# Mutations in a minibinder against PhzB 2

The target is phenazine biosynthesis protein PhzB 2 from Actinomycetes.

Target sequence: MADITGIAETAQSAESAATFAESRGESELRASNRAIVEQYMNTRGQDRLRRHLLFTEDGTGGLWTTETGQPIVITGRDRLGDHGQWSLKCFPDWVWTNIEVFETQDPNHFWVECDGEGTIRFPDYPDGHYRNHFLHSFLFENGKIKRQREFMNPCEQFRALGITVPQVKRADIPT

Starting minibinder: MAEELTPEQRRRLEGYLAAIAEVERLDEAIDEVEDPEERDRLVDRFFDVLYGAAAYLGYIPLSFP

The two are predicted to dock like this:
């Protein structure tokens, strides 16, 4: 009777090696992309003027949660750089805090839960202090950010600018 | 049934369309300017106009860091 234990171990070793190689390559890609997410979230001050370099040439970034229901999207790495220049003046001391990075089954897809706060300076509004709770998503392509999305409560930005959020009355519902 | 715009609604629409046209002009100017200080001013103006255009339609501008 042939020794099937040795044959089974050899086949398992070959299959495990192939699975390990694919899993290891996927793990290396995931780790590399995760480091970029962390670099994005930890970028501070004048270094924000170069944050767009983490994006693909045609990549997008923006705010997905708005009072109109329409996202505000900046398309293209160069335009994201220009937006970053403008946003540094409007949010001059912004920091993300309490950063938690979540991996997904896709090595190119990440979520971040965090807080953030800083000064907000918009034309025709008094300077304010803006705080919020955030989700960010990141989709990668070839080791660069292809798509970044910010999700937050728009009412907090309105409040920071001294704008009263309209109260919608709901009949017979205590709030 | 659609109704004709009031004079105020027309002014708001015209303001919005003018803002969008200005955004397009600024986009071209930003691409062509060589002086870094002038480029910075054009970039700031571009986004001020872009985000301010919402006000012509009665919305409050939002932005992101």
């Amino acid at each position: 009777m042939a020794d099937i234990t040795g044959i089974a171990e050899t086949a398992q070793s070959a299959e495990s090696a192939a699975t390990f190689a694919e899993s290891r390559g996927e793990s290396e890609l995931r780790a590399s992309n995760r480091a970029i997410v962390e670099q994005y979230m930890n970028t501070r001050g004048q270094d924000r003027l170069r944050r767009h370099l983490l994006f693909t040439e045609d990549g997008t970034g923006g705010l997905w949660t708005t009072e109109t229901g329409q996202p505000i999207v900046i398309t293209g790495r160069d335009r994201l750089g220009d937006h970053g220049q403008w946003s540094l003046k409007c949010f001059p001391d912004w920091v993300w805090t309490n950063i938690e990075v979540f991996e997904t089954q896709d090595p190119n897809h990440f979520w971040v839960e965090c807080d953030g706060e800083g000064t907000i300076r918009f034309p025709d509004y008094p300077d304010g202090h803006y705080r919020n709770h955030f989700l960010h998503s990141f989709l990668f392509e070839n080791g660069k950010i292809k798509r970044q999305r910010e999700f937050m409560n728009p009412c907090e930005q309105f409040r920071a600018l001294g704008i009263t959020v309209p109260q919608v009355k709901r009949a017979d519902i205590p709030t | 049934m659609a109704e004709e715009l009031t004079p105020e609604q027309r002014r708001r629409l015209e303001g919005y369309l003018a803002a969008i046209a200005e955004v397009e002009r600024l986009d071209e100017a930003i691409d062509e300017v060589e002086d870094p200080e002038e480029r910075d001013r054009l970039v700031d103006r571009f986004f001020d106009v872009l985000y301010g255009a919402a006000a012509y339609l009665g919305y409050i501008p939002l932005s992101f860091p």

All structures and effects on binding described here were computed, not measured.

## Step 1: isoleucine 60 to glycine

Mutating isoleucine 60 to glycine, in the binder's C-terminal loop, greatly increased predicted affinity. Isoleucine had packed against target Phe158 and Ile163, whereas glycine made a backbone hydrogen bond to target Glu67. Binder Phe47, Asp48 and Tyr59 also gained contacts with target Ile74, Pro123 and Glu67, respectively. Glycine allows unusual backbone angles, which may have let the loop settle more closely. This became the working design.

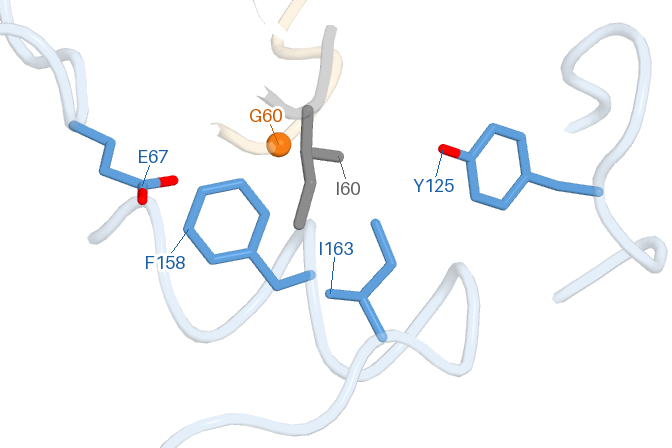
Isoleucine 60 to glycine, with the old side chain gray, the new residue orange, and target Glu67, Tyr125, Phe158 and Ile163 blue. Dashes in these pictures mark polar contacts in a single prediction; the description keeps to bonds found in a majority of the models.

## Step 2: leucine 62 to tyrosine

Predicted binding was much weaker after changing leucine 62 to tyrosine. This loop leucine had nestled among target Thr66, Pro154, Gln157 and Phe158, and the variant could not be placed reliably. A rigid aromatic ring probably did not fit that space. Leucine stayed.

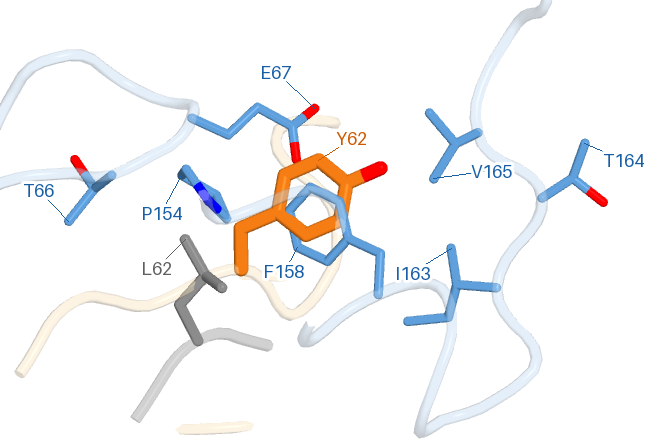
Leucine 62 to tyrosine, overlaid on the earlier pose near target Thr66, Pro154 and Phe158.

## Step 3: tyrosine 51 to arginine

Changing tyrosine 51 to arginine, in helix 2, was predicted to be strongly deleterious. Tyrosine had lain against target Ile72, His83, Trp86 and Phe122 and hydrogen-bonded to His83. Arginine held no consistent contact, suggesting that a flexible, charged chain suited this largely aromatic patch poorly. The mutation was dropped.

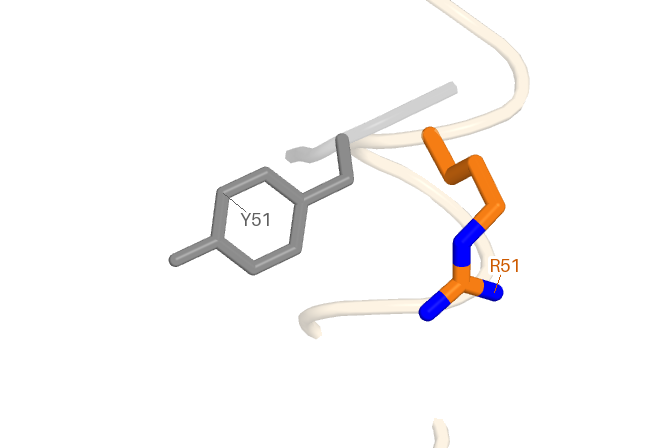
Tyrosine 51 to arginine, with the old binder overlaid on the new pose and no target residue near enough to draw.

## Step 4: alanine 54 to tryptophan

Replacing alanine 54 with tryptophan was expected to enhance affinity. From helix 2, alanine had only grazed target Thr68, while tryptophan spread across target Thr66, Thr68, Gln70 and Ile72. Its broad ring apparently covered unused surface. Binder Phe46 and Leu62 also gained packing on target Arg79 and Leu63, and the backbone of binder Pro65 hydrogen-bonded to target His83. Trp54 joined Gly60 in the working design.

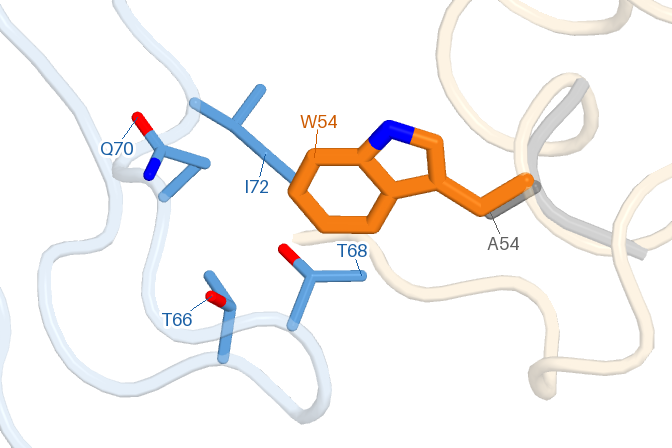
Alanine 54 to tryptophan beside target Thr66, Thr68, Gln70 and Ile72.

## Step 5: aspartate 27 to leucine

Predicted affinity fell sharply on mutating aspartate 27 to leucine in helix 1. The aspartate had formed a salt bridge with target Arg79. Leucine still touched that arginine but could not pair with its charge, and binder Phe46 and Phe47 lost their packing against it. The salt bridge may have held Arg79 in position for both rings. Aspartate was retained.

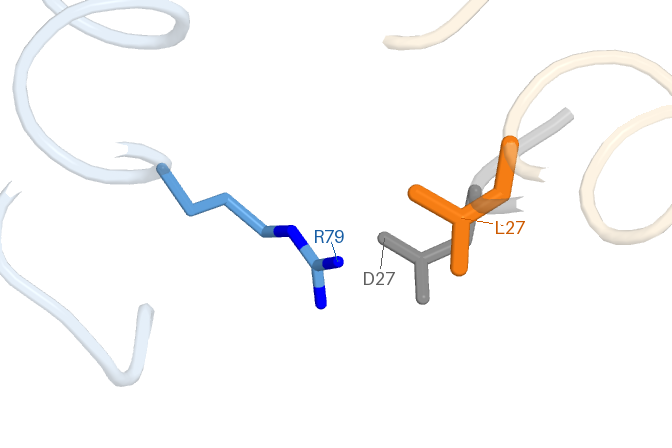
Aspartate 27 to leucine next to target Arg79.

## Step 6: tyrosine 51 to arginine, alongside Trp54

Tyrosine 51 to arginine, now tried with Trp54 present, again made predicted binding far weaker. Tyrosine had the same partners as before, plus target Ile74, and the arginine variant had no dependable binding pose. The added tryptophan evidently could not compensate for losing this ring, so Tyr51 remained.

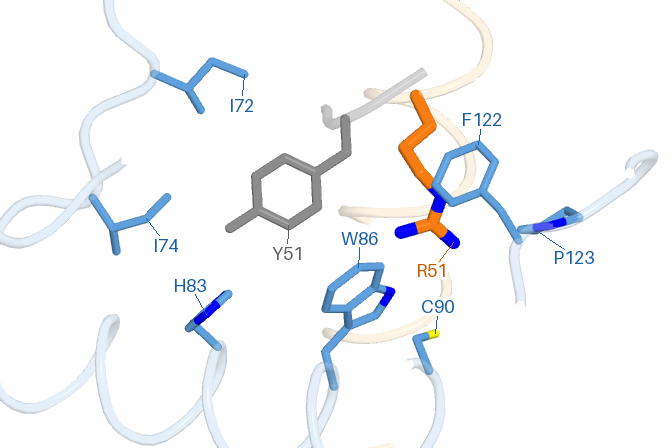
Tyrosine 51 to arginine, overlaid on the earlier pose near target Ile72, Ile74, His83, Trp86 and Phe122.

## Step 7: phenylalanine 64 to histidine

The loop mutation phenylalanine 64 to histidine was expected to reduce affinity greatly. Both residues packed on target Gly62, Leu63 and His83 and made a backbone hydrogen bond to His83. Only the neighboring bond from binder Pro65 to target His83 disappeared, so the contacts hardly explain the size of the effect. A more polar ring may be costlier to bury. Phenylalanine was kept.

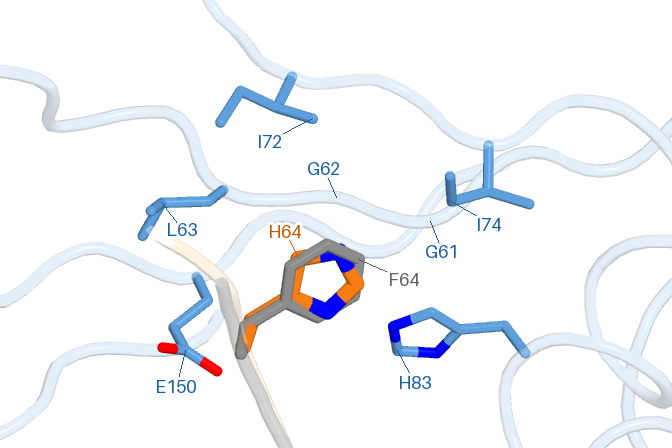
Phenylalanine 64 to histidine near target Gly62, Leu63 and His83.

## Step 8: glycine 52 to leucine

Mutating glycine 52 to leucine caused a large decrease in predicted affinity. This helix 2 glycine had just brushed target Phe122, and with leucine no convincing complex emerged. There was probably too little room for a bulky side chain. Glycine stayed.

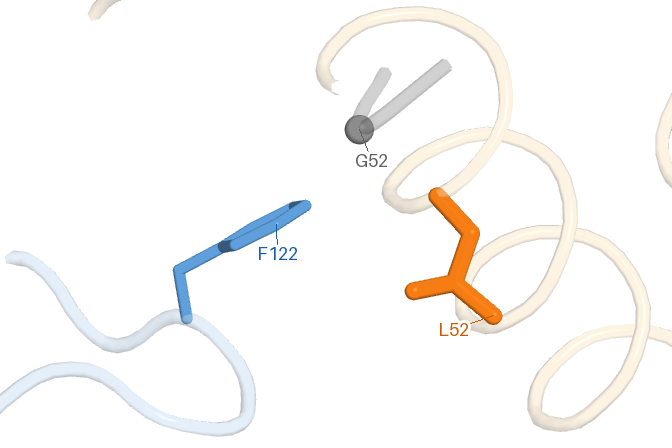
Glycine 52 to leucine, overlaid on the earlier pose beside target Phe122.

## Step 9: glycine 60 to serine

Glycine 60 to serine was predicted to be highly deleterious. Serine hydrogen-bonded to target Glu67, but glycine's backbone bond was gone. Binder Phe47, Tyr51 and Trp54 lost contact with target Ile74, Phe122 and Thr66, respectively, although binder Ser63 gained packing on Phe122. With isoleucine also disfavored, the loop seemed to need glycine's conformational freedom, and Gly60 remained.

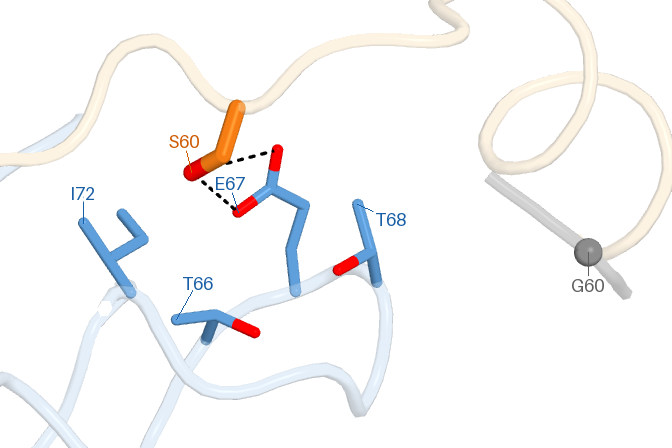
Glycine 60 to serine near target Thr66, Glu67 and Thr68, with the old binder overlaid on the new pose.

## Step 10: proline 61 to glutamate

Predicted binding weakened greatly when proline 61 was mutated to glutamate. The loop proline had rested against target Phe122, Tyr125 and Ile163, whereas the variant's placement was uncertain. Glutamate likely both loosened the backbone and brought charge into a hydrophobic patch. It was not adopted.

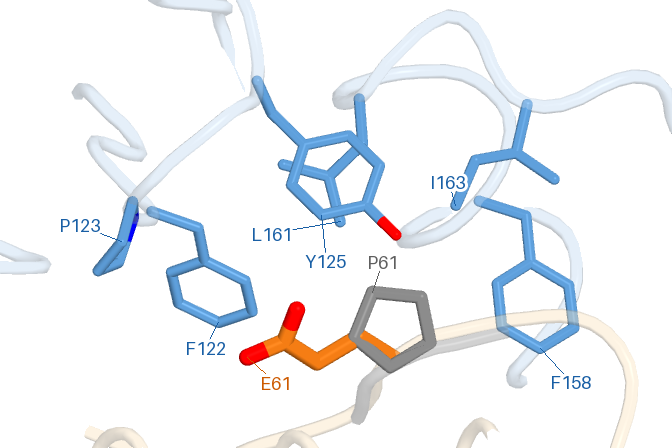
Proline 61 to glutamate near target Phe122, Tyr125 and Ile163.

## Step 11: tyrosine 59 to glycine

Changing tyrosine 59 to glycine was expected to reduce affinity severely. Tyrosine had packed on target Glu67 and Thr68, and without it the binder found no reliable pose. Removing the ring sacrificed that surface, and a glycine beside Gly60 may have left the loop too floppy. Tyrosine was retained.

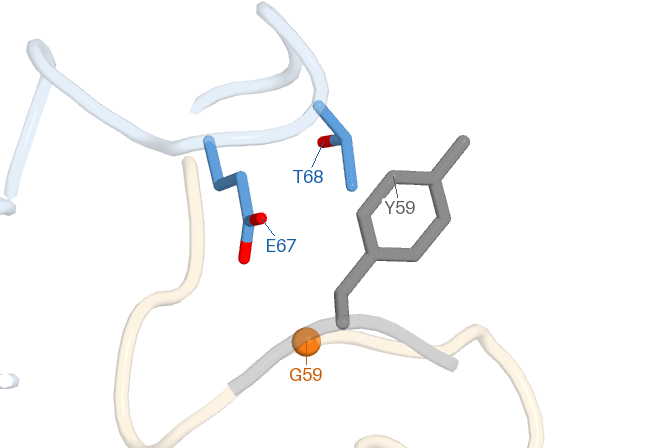
Tyrosine 59 to glycine, overlaid on the earlier pose beside target Glu67 and Thr68.

## Step 12: phenylalanine 47 to lysine

With phenylalanine 47 mutated to lysine, predicted affinity dropped steeply. The helix 2 ring had sat among target Ile74, Arg79, Asp82, His83 and Trp86, and the variant could not be docked with confidence. Although Asp82 offered an opposite charge, lysine presumably could not replace the ring's broad nonpolar packing. The working design was unchanged.

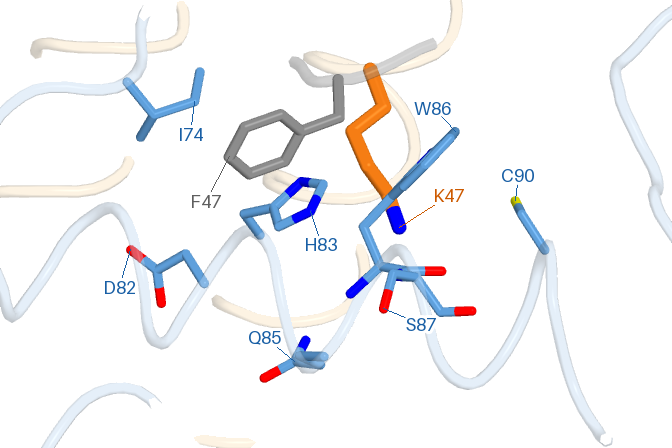
Phenylalanine 47 to lysine, overlaid on the earlier pose near target Ile74, Asp82, His83 and Trp86.

## Step 13: proline 61 to methionine

Proline 61 to methionine gave much weaker predicted binding. Methionine kept target Phe122 and Tyr125 but lost Ile163. Binder Phe47 also left target Ile74, and binder Pro65 lost its bond to target His83. Taken with the glutamate result, this suggests that proline's shape and backbone constraint mattered beyond hydrophobicity alone. Proline stayed.

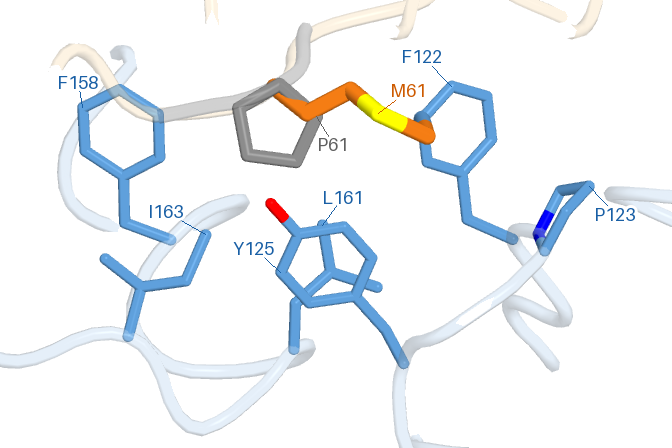
Proline 61 to methionine near target Phe122, Tyr125 and Ile163.

## Step 14: leucine 62 to phenylalanine

The mutation leucine 62 to phenylalanine was predicted to be very deleterious. Leucine had fitted among target Leu63, Thr66, Pro154, Gln157 and Phe158, while phenylalanine left the pose in doubt. Tyrosine had behaved likewise, pointing to ring size or shape rather than the hydroxyl. Leucine was kept.

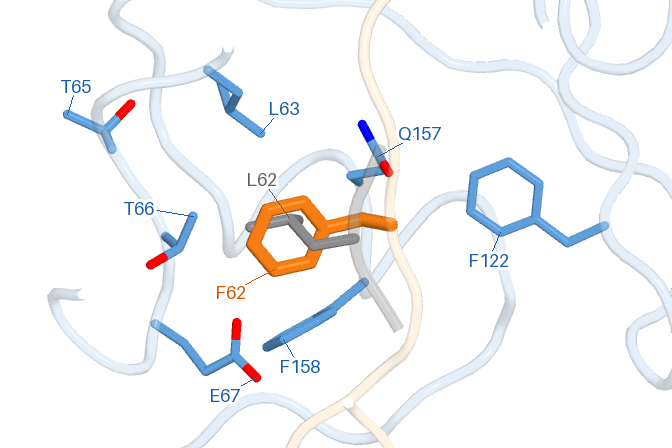
Leucine 62 to phenylalanine near target Leu63, Thr66, Gln157 and Phe158.

## Step 15: phenylalanine 64 to leucine

Predicted affinity decreased greatly with phenylalanine 64 changed to leucine. Leucine preserved packing on target Gly62, Leu63 and His83 and reached Glu150, but the backbone bonds from binder positions 64 and 65 to target His83 were lost. Given the histidine result, this site seems to want a side chain both aromatic and nonpolar. Phe64 remained.

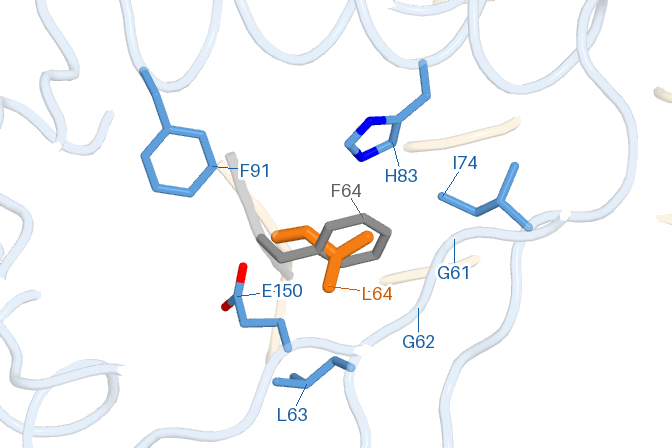
Phenylalanine 64 to leucine near target Gly62, Leu63, His83 and Glu150.

## Step 16: arginine 39 to methionine

Mutating arginine 39 to methionine, in helix 2, was expected to reduce affinity sharply. Arginine had formed a salt bridge with target Asp82 despite lying near the like-charged target Arg79. Methionine made no lasting contact. Binder Asp40 gained a salt bridge to target Lys89, while binder Pro65 lost its bond to target His83. The original pairing apparently outweighed any repulsion, and arginine stayed.

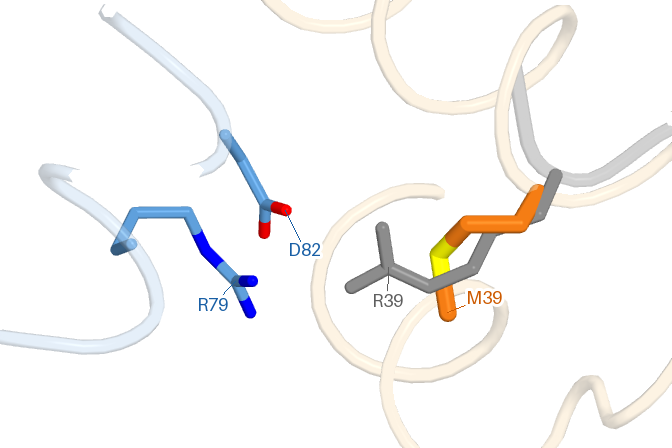
Arginine 39 to methionine near target Arg79 and Asp82.

## The final design

The best design carried isoleucine 60 to glycine and alanine 54 to tryptophan. Its interface was modelled with confidence, and its predicted binding was far stronger than the starting design's.

Final sequence: MAEELTPEQRRRLEGYLAAIAEVERLDEAIDEVEDPEERDRLVDRFFDVLYGAWAYLGYGPLSFP

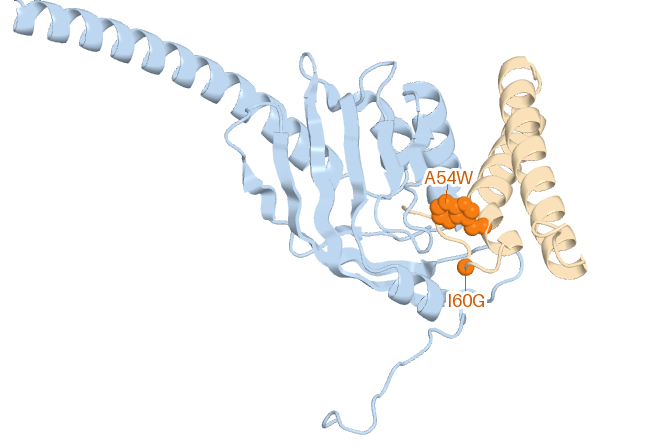
The final complex, with the target pale blue, the binder pale orange and the mutated residues as orange spheres.

## What this target wants from a binder

On helix 2, the predictions favored aromatic side chains: Phe47 and Tyr51 against target His83 and Trp86, and Trp54 over target Thr66, Thr68, Gln70 and Ile72. Nearby, they favored complementary charges, with binder Asp27 facing target Arg79 and binder Arg39 facing target Asp82.

In the binder's loop, they favored Tyr59 against target Glu67 and Thr68, a flexible Gly60, a rigid Pro61 by target Phe122, an aliphatic Leu62 by target Phe158, and a nonpolar aromatic Phe64 by target Leu63 and His83. Binder Ser63 and Pro65 added packing and backbone hydrogen bonds but were never varied.

The predictions argued against charged replacements at binder positions 47, 51 and 61, hydrophobic replacements for the salt bridges at 27 and 39, bulk at 52, aromatic rings at 62, and giving up Tyr59, Gly60, Pro61 or Phe64.